This handout follows one small protein binder, 90 residues long, as replacements are tried on it. Its target is an SseB protein N-terminal domain-containing protein from Actinomycetes. Everything here is computed: the structures are predicted, and a model scoring those predicted interfaces judges each binding change, so nothing has been measured.

Target sequence: MTAAPDVQPAMDAYQAAQGDETYDNVLRLLVKADLLVVIDPDGDGNAPTHIRNGRGERVALAFTDSTRLVAFYEGRAVDVQQRPAADVLALVAKEYDVLIIDAQHPSSFATTPEWIRGVLDEAQ

Starting binder sequence: NIVYNFGDEGDKKPLMIFKANALKDIVNLEIAIERLKAKPDPDEEAIKELTALLKQKQEQLDAYEKAKAEGTTFEVVRLPDVAKIIASVQ

This is the structural model for those sequences.
């Protein structure tokens, strides 16, 4: 299952030639796509939507396809939903310090509330 | 070395990209280190290498946050591509 098929080549292009233009292109395609997220089940969750790094920053995780999601969880059973990326970005801007897409993948991509708010303001 | 300046003109994109990439590297390094330590026969040299890189990335992000709060500059030493280093030890 591929939630963000157009975003993956853009993330690859950004990794290959990092810069403002390739970064912006990832976000531009992302706002039109879906992402896979793991749901935090009450009580017994393996809910990585609420990870803190060693500095205490709140980390949101999302994935562009099920293959990368399954690879990250190393075969653990998790509850997955496909959600509009715009909804995930809005949540991150309010409640997290960073969103990482396809964590542990060589083309993983990250964005922050400051960047998300800037993109949303420019779209106005 | 690269010098970043929060007291400069209005283009904030390089600063925001730096922060996003640093946070990505820190999270990916932390996860990779945890997975290496969880293996039955941990590769201690790989753990040492990733741990040193993690410390450097944390220090750079600390310098970023301090410079941001003060409206000043900070300088970072160019570091290896973290994604390639993680892939090389897996």
């Amino acid at each position: 299952m591929t939630a963000a098929p157009d975003v993956q080549p853009a993330m690859d292009a950004y990794q290959a030639a990092q810069g403002d233009e390739t970064y912006d292109n990832v976000l531009r395609l992302l706002v039109k796509a879906d992402l896979l997220v793991v749901i935090d089940p009450d009580g017994d969750g393996n809910a990585p939507t609420h990870i803190r790094n060693g500095r205490g920053e709140r980390v949101a995780l999302a994935f562009t396809d099920s293959t990368r999601l399954v690879a990250f969880y190393e075969g653990r059973a998790v509850d997955v939903q496909q959600r509009p990326a715009a909804d995930v970005l809005a949540l991150v801007a309010k409640e997290y310090d960073v969103l990482i897409i396809d964590a542990q993948h060589p083309s993983s991509f990250a964005t922050t509330p400051e960047w998300i708010r800037g993109v949303l303001d420019e779209a106005q | 070395n690269i010098v970043y300046n929060f007291g400069d003109e209005g283009d904030k994109k390089p600063l925001m990209i730096f922060k996003a990439n640093a946070l990505k590297d820190i999270v990916n390094l932390e996860i990779a280190i945890e997975r290496l330590k969880a293996k039955p026969d941990p590769d201690e040299e790989a753990i040492k290498e990733l741990t040193a890189l993690l410390k450097q990335k944390q220090e750079q992000l600390d310098a970023y946050e301090k410079a941001k709060a003060e409206g000043t500059t900070f300088e970072v030493v160019r570091l290896p591509d973290v994604a390639k280093i993680i892939a090389s030890v897996q």

In the starting design, the binder's long helix 1 lies across the target. At one end, binder K13, M16 and I17 meet target D20, Y23, E114 and W115, with K13 also forming a salt bridge to D24. In the middle, binder L23 and V27 touch a nonpolar patch that includes target V98 and I100, while N28 hydrogen-bonds to Q104 and S108. Further along, binder R35 pairs with target E74. Helix 2 adds Q58, L61 and D62 around target R55, and helix 3 rests A83 on P106. This design is the first template; a variant replaces it only if it is predicted to bind better.

Say whether N21→E/L23→I hurts or helps the binder's predicted binding to the target.

Result: Hurts, by the prediction; the template stays. Both positions are on helix 1. E21 keeps the hydrogen bond to target Y14, and I23 still touches E57 and V98. Nearby, binder I26 loses N53. These small shifts don't clearly explain the drop, and the two replacements can't be separated.

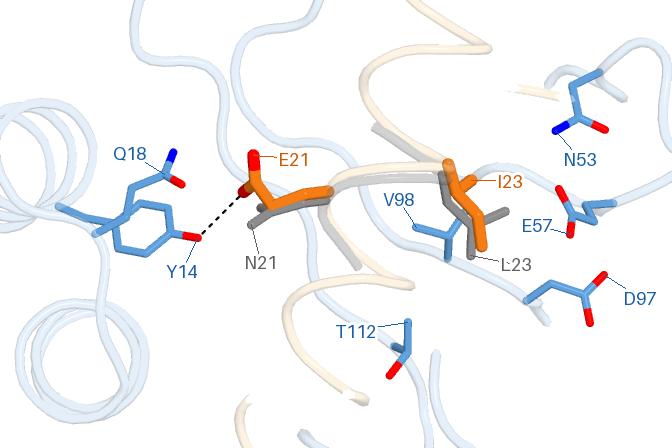
N21→E and L23→I, with the old side chains gray, the new ones orange and target residues including Y14, E57 and V98 blue. The close-ups each come from a single predicted structure, whose polar contacts are dashed; only those that persist from model to model count as bonds in the text.

Tell me whether V27→T/L61→I affects how the binder is predicted to bind the target.

Result: It doesn't appear to, so the template stays. On helix 1, T27 still meets target V59 and I100; on helix 2, I61 still covers R55. Threonine is more polar than valine but similar in size, which may be why the fit survives.

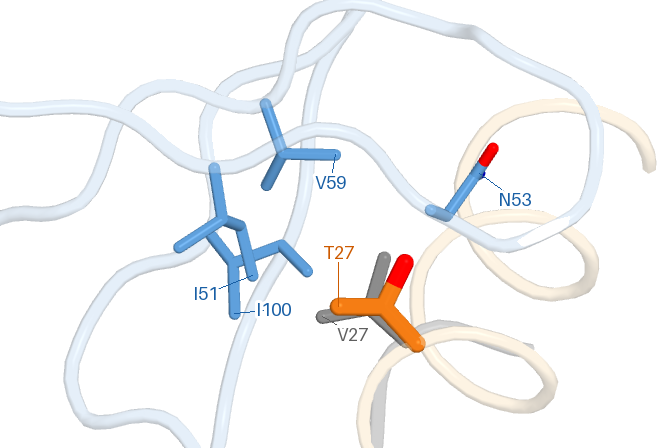
V27→T beside target V59 and I100.

Can the K24→G/Q58→T variant out-bind the template in the prediction?

Result: Yes, it can, and it becomes the new template. Yet contacts shrink. K24, on helix 1, had hydrogen-bonded to the backbone of target S108 and lain against F109 and A110; G24 only grazes I100 and A110. On helix 2, T58 makes a lighter contact with R55 than Q58 did. The contacts don't explain the gain, and neither replacement can claim it alone.

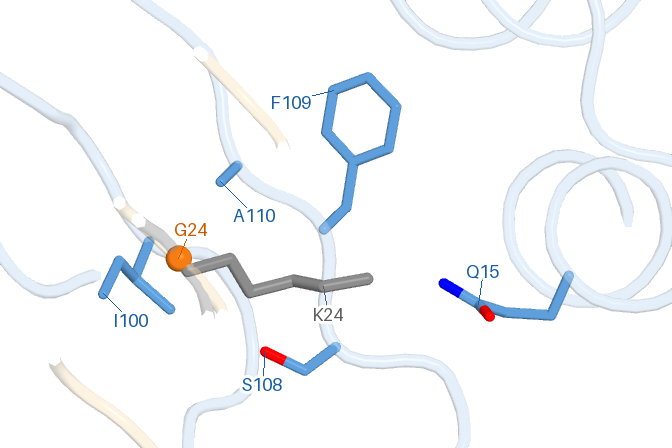
K24→G near target S108, F109 and A110.

If the binder carried N5→S/M16→I, would its predicted binding to the target get stronger?

Result: No, it would stay about the same, and the template is kept. Residue 5 sits on a strand away from the target. On helix 1, I16 still touches target E114 and W115, though the hydrogen bond from residue 16's backbone to W115 goes. Isoleucine, also nonpolar, probably replaces enough of methionine's contact.

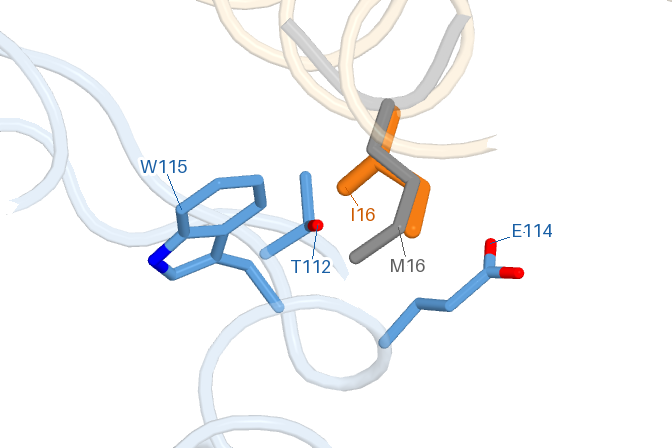
M16→I against target E114 and W115.

How does P14→G/M16→F change predicted affinity for the target?

Result: Probably lowers it; the template stays. G14 gives up a slight contact with target D20. F16 still reaches E114 and W115 but loses the backbone hydrogen bond to W115. M16→I lost that bond too without a predicted penalty, so it is a poor explanation by itself. Phenylalanine's bulk may fit less well, but P14→G could share the blame.

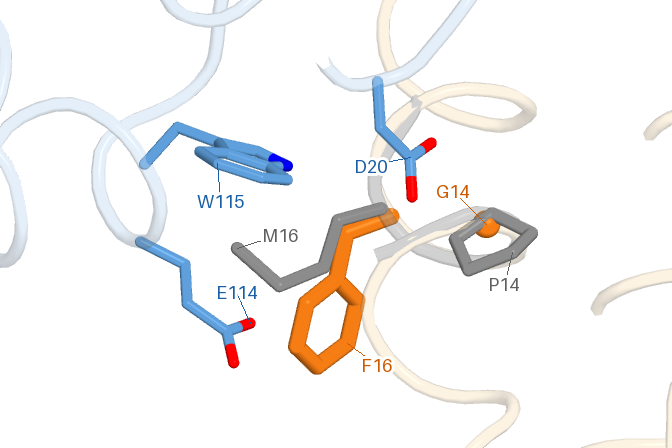
P14→G and M16→F near target D20, E114 and W115.

Say whether N21→Q/A83→S hurts or helps the binder's predicted binding to the target.

Result: Neither, so the template stands. Q21 keeps the hydrogen bond to target Y14 and adds one to Q18, while S83, on helix 3, still rests on P106. Binder K13 loses its contact with D20. Both replacements are modest in size, and Q21 stays polar, which plausibly keeps the balance.

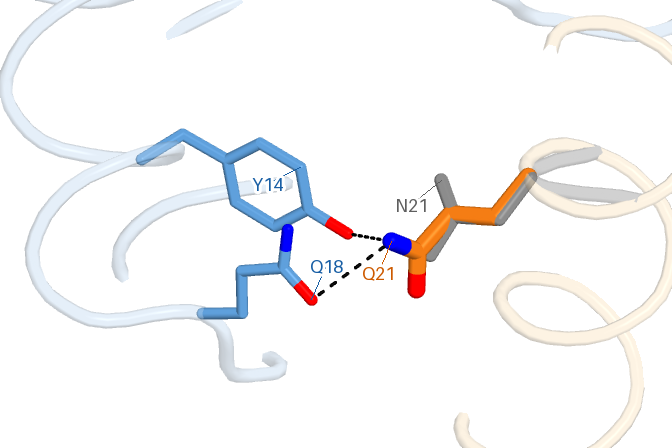
N21→Q facing target Y14 and Q18.

Tell me whether I17→R/T58→V/E65→D affects how the binder is predicted to bind the target.

Result: It seems to: predicted binding improves, and this is the new template. On helix 1, I17 touched target D20, Y23 and W115; R17 keeps those, adds Y14 and G19, and forms a salt bridge with D20. On helix 2, V58 rests more firmly on R55, and D65 forms a salt bridge with it. Better-matched charges are a likely reason, though the three replacements arrive together.

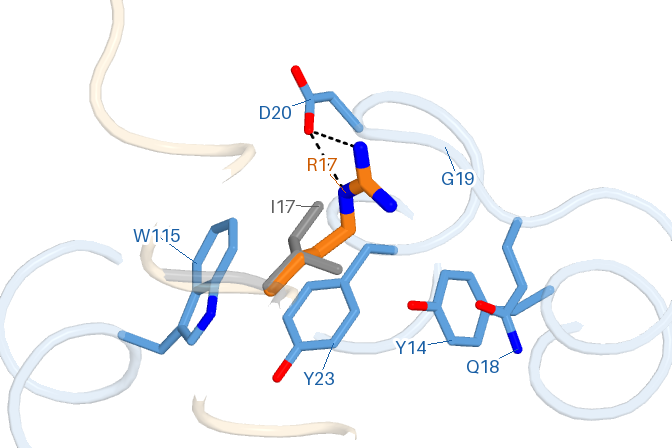
I17→R among target Y14, G19, D20, Y23 and W115.

Can the V27→M/I31→Q variant out-bind the template in the prediction?

Result: No, it ties, and the template stays. M27 reaches further, adding target L61 and F72 to V59 and I100. Q31, one helical turn along, still touches F72 and Q104. Binder N28, however, loses a hydrogen bond to Q104. The extra nonpolar contact may be offset by that loss.

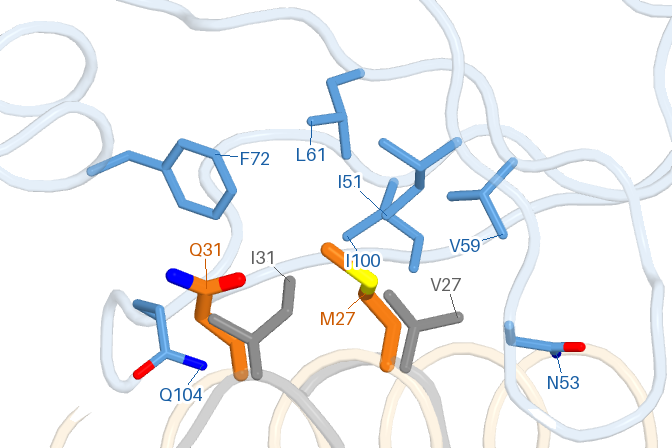
V27→M and I31→Q near target V59, F72, I100 and Q104.

If the binder carried N21→D/L61→A, would its predicted binding to the target get stronger?

Result: No, it would stay about the same; the template is unchanged. D21 keeps the hydrogen bond to target Y14 but drops the one to Q18. A61 is smaller than leucine yet still touches R55. Enough contact seems to remain at both places to avoid a predicted loss.

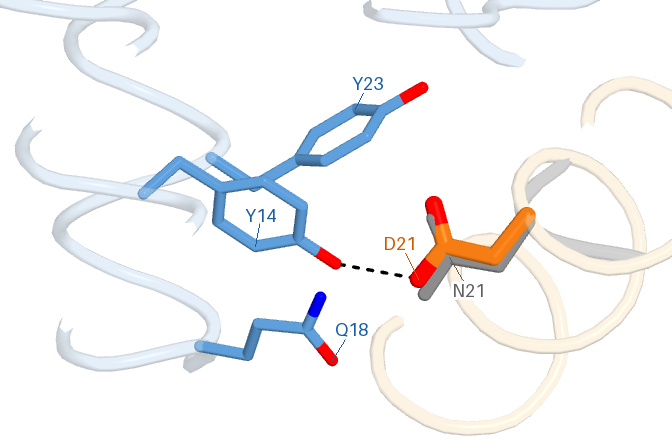
N21→D beside target Y14, Q18 and Y23.

How does K13→R/E44→Q change predicted affinity for the target?

Result: Probably leaves it unchanged, so the template stays. R13 forms salt bridges with target D20 and D24, where K13 had only the one to D24. Residue 44, on helix 2, doesn't touch the target. Arginine keeps lysine's positive charge, and the additional pairing brings no predicted gain.

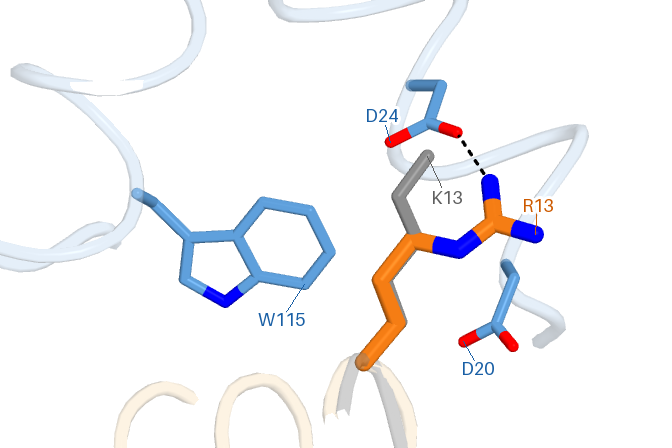
K13→R near target D20, D24 and W115.

Say whether R17→V/E30→D hurts or helps the binder's predicted binding to the target.

Result: Neither; the template holds. V17 keeps target Y23 and W115 but loses Y14, G19 and the D20 salt bridge. D30, a shorter acid, only skims N53 and G54 and loses the hydrogen bond to G54's backbone. With so much contact gone, the tie isn't explained by the contacts.

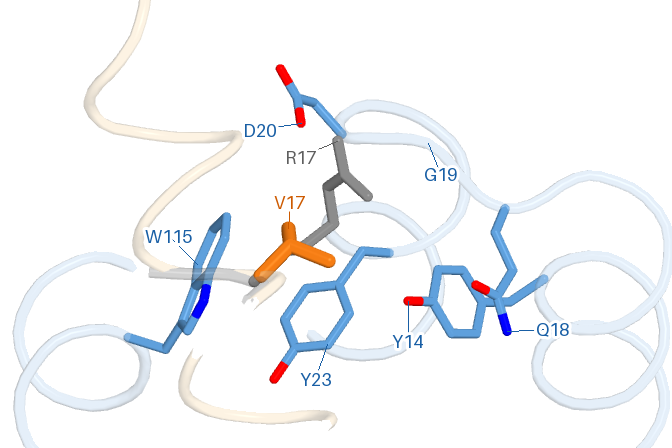
R17→V beside target D20, Y23 and W115.

Tell me whether R17→N/N28→G/V58→F affects how the binder is predicted to bind the target.

Result: It seems to: predicted binding weakens by a wide margin, and the template stays. N17 loses the D20 salt bridge, as V17 did without harm. F58 touches target G54 and R55. G28 keeps its backbone hydrogen bond to Q104 but has no side chain to make the others to Q104 and S108. That loss is a plausible main cause, though not an isolated one.

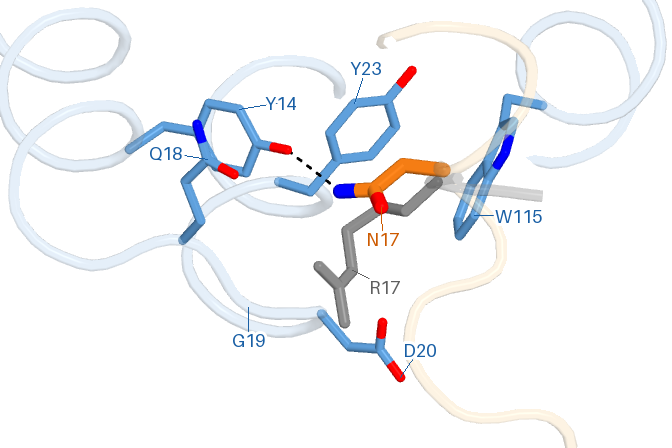
R17→N beside target D20, Y23 and W115.

Can the R17→L/V58→F/A83→M variant out-bind the template in the prediction?

Result: No, it ties, so the template is kept. L17 holds target Y14, G19, Y23 and W115 without the salt bridge to D20. F58 again meets G54 and R55, and M83 shifts from P106 to Q104. Leucine's nonpolar bulk may make up for the missing charge pair.

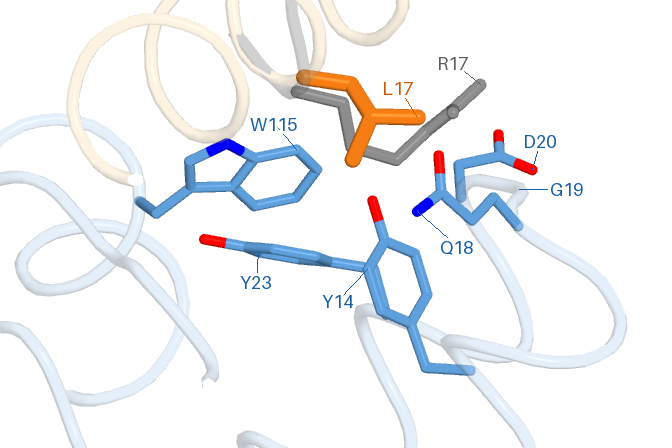
R17→L among target Y14, G19, Y23 and W115.

If the binder carried N21→D/V27→G, would its predicted binding to the target get stronger?

Result: Yes, it would get stronger, and this variant becomes the template. D21 keeps target Y14 and loses Q18, just as it did beside L61→A. G27 gives up V59 and nearly all of I100. Elsewhere, binder I31 gains I51 while R35 loses E74. The contacts don't account for the improvement, and the pair can't be split.

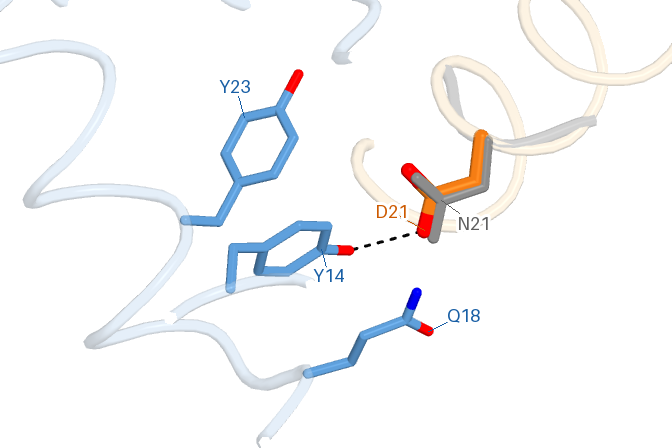
N21→D beside target Y14 and Q18.

How does K13→S/R35→K/D62→N change predicted affinity for the target?

Result: Probably leaves it unchanged; the template stays. S13 loses target D20 and the D24 salt bridge, keeping only W115. K35, near the end of helix 1, keeps its hydrogen bond to F72's backbone and pairs with E74. N62, on helix 2, swaps a salt bridge with R55 for a hydrogen bond. The new E74 pairing may offset some of the lost charge.

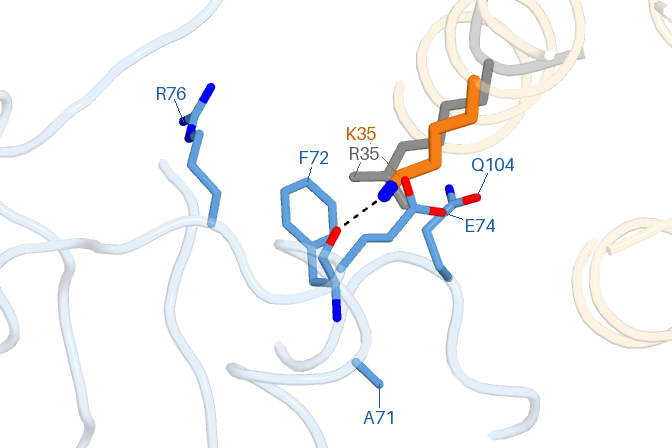
R35→K near target F72 and E74.

Say whether P14→L/R35→Y hurts or helps the binder's predicted binding to the target.

Result: Neither, so the template remains. L14 touches target D20 more lightly than proline did. Y35 keeps the hydrogen bond to F72's backbone and adds one to R76, while binder I31 loses I51. Tyrosine can hydrogen-bond without arginine's charge, which may be enough here.

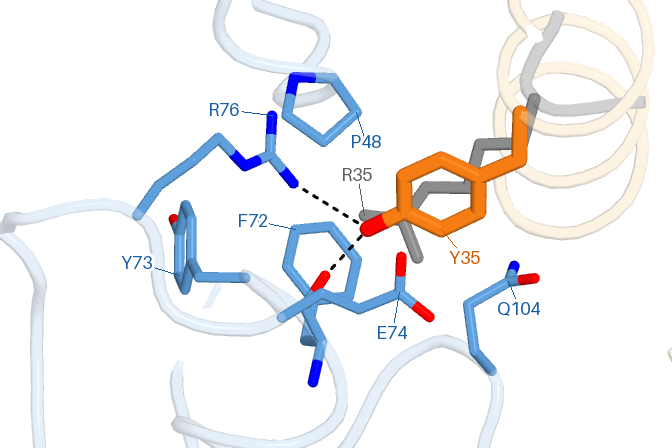
R35→Y near target F72 and R76.

Tell me whether E49→K/K57→V affects how the binder is predicted to bind the target.

Result: It doesn't appear to; the template is unchanged. Both residues are on helix 2, and neither touches the target before or after. Distance from the interface is the simplest explanation, even though both replacements change charge.

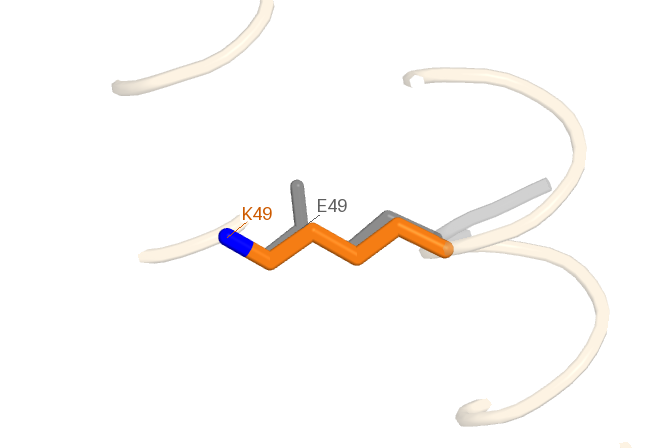
E49→K, with no target residue close enough to be drawn.

Can the R17→A/L61→R/A83→D variant out-bind the template in the prediction?

Result: No, it falls far short, and the template stays. A17 loses target Y14, G19 and D20. R61 forms a salt bridge with E57 but also puts a positive charge beside R55; D83 still touches P106. Binder K13 loses D20 and D24 as well. Repulsion at R55 is one likely contributor, since I61 and A61 brought no penalty, but the trio can't be untangled.

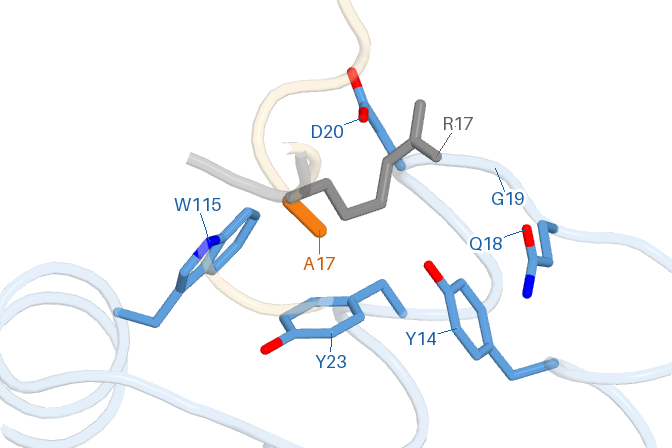
R17→A beside target Y14, D20, Y23 and W115.

If the binder carried M16→F/A20→F/A87→I, would its predicted binding to the target get stronger?

Result: No, it would weaken instead, and by a lot; the template is kept. F16 loses target E114 and the backbone hydrogen bond to W115. F20 presses on Y23, A110 and T111, where alanine made only light contact. I87, on helix 3, gains P106, but binder R17 loses W115 and L23 loses E57. Crowding from two large aromatic rings on helix 1 is a reasonable guess.

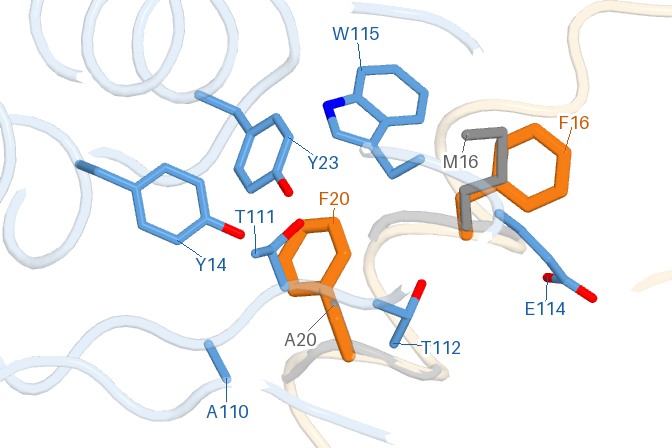
M16→F and A20→F near target Y23, A110, T111, E114 and W115.

The overall best is therefore the N21→D/V27→G variant, built on the two earlier improvements. It differs from the start by I17→R, N21→D, K24→G, V27→G, Q58→V and E65→D, and is predicted to bind far better.

Final binder sequence: NIVYNFGDEGDKKPLMRFKADALGDIGNLEIAIERLKAKPDPDEEAIKELTALLKQKVEQLDAYDKAKAEGTTFEVVRLPDVAKIIASVQ

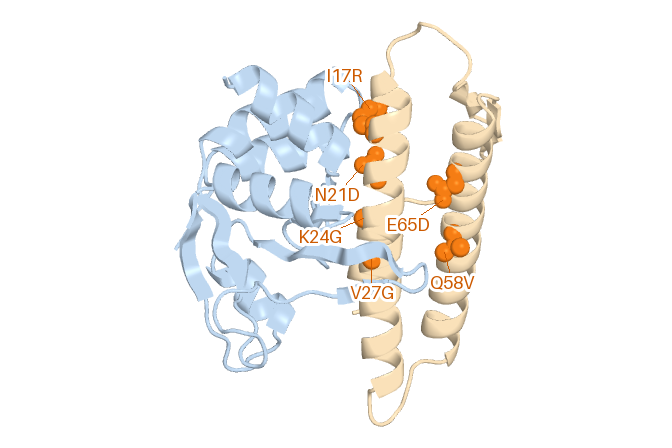
The whole final complex, with the target pale blue, the binder pale orange and the side chains that differ from the start as orange spheres.

What does this target want from a binder? The predictions favor a long helix whose first half meets target Y14, D20, Y23 and W115. Position 17 suits arginine, though valine and leucine also hold up; asparagine and alanine appear only in much weaker combinations. Position 21 favors a polar side chain that can hydrogen-bond to Y14, with asparagine, glutamine and aspartate all workable and glutamate less promising. At 16, choose methionine or isoleucine; phenylalanine appears in two weaker variants. Keep 20 small.

Keep asparagine at 28, where its side chain bonds to Q104 and S108. Glycine at 24 and 27 belongs to improved variants, for reasons the contacts leave open. Around target R55, the predictions favor acids at 62 and 65 and uncharged side chains at 58 and 61, and they advise against a positive charge at 61. Position 83 accepts alanine, serine or methionine against the P106 and Q104 region, while aspartate there is in doubt. Since most replacements were tried together, treat these as leads to test one at a time.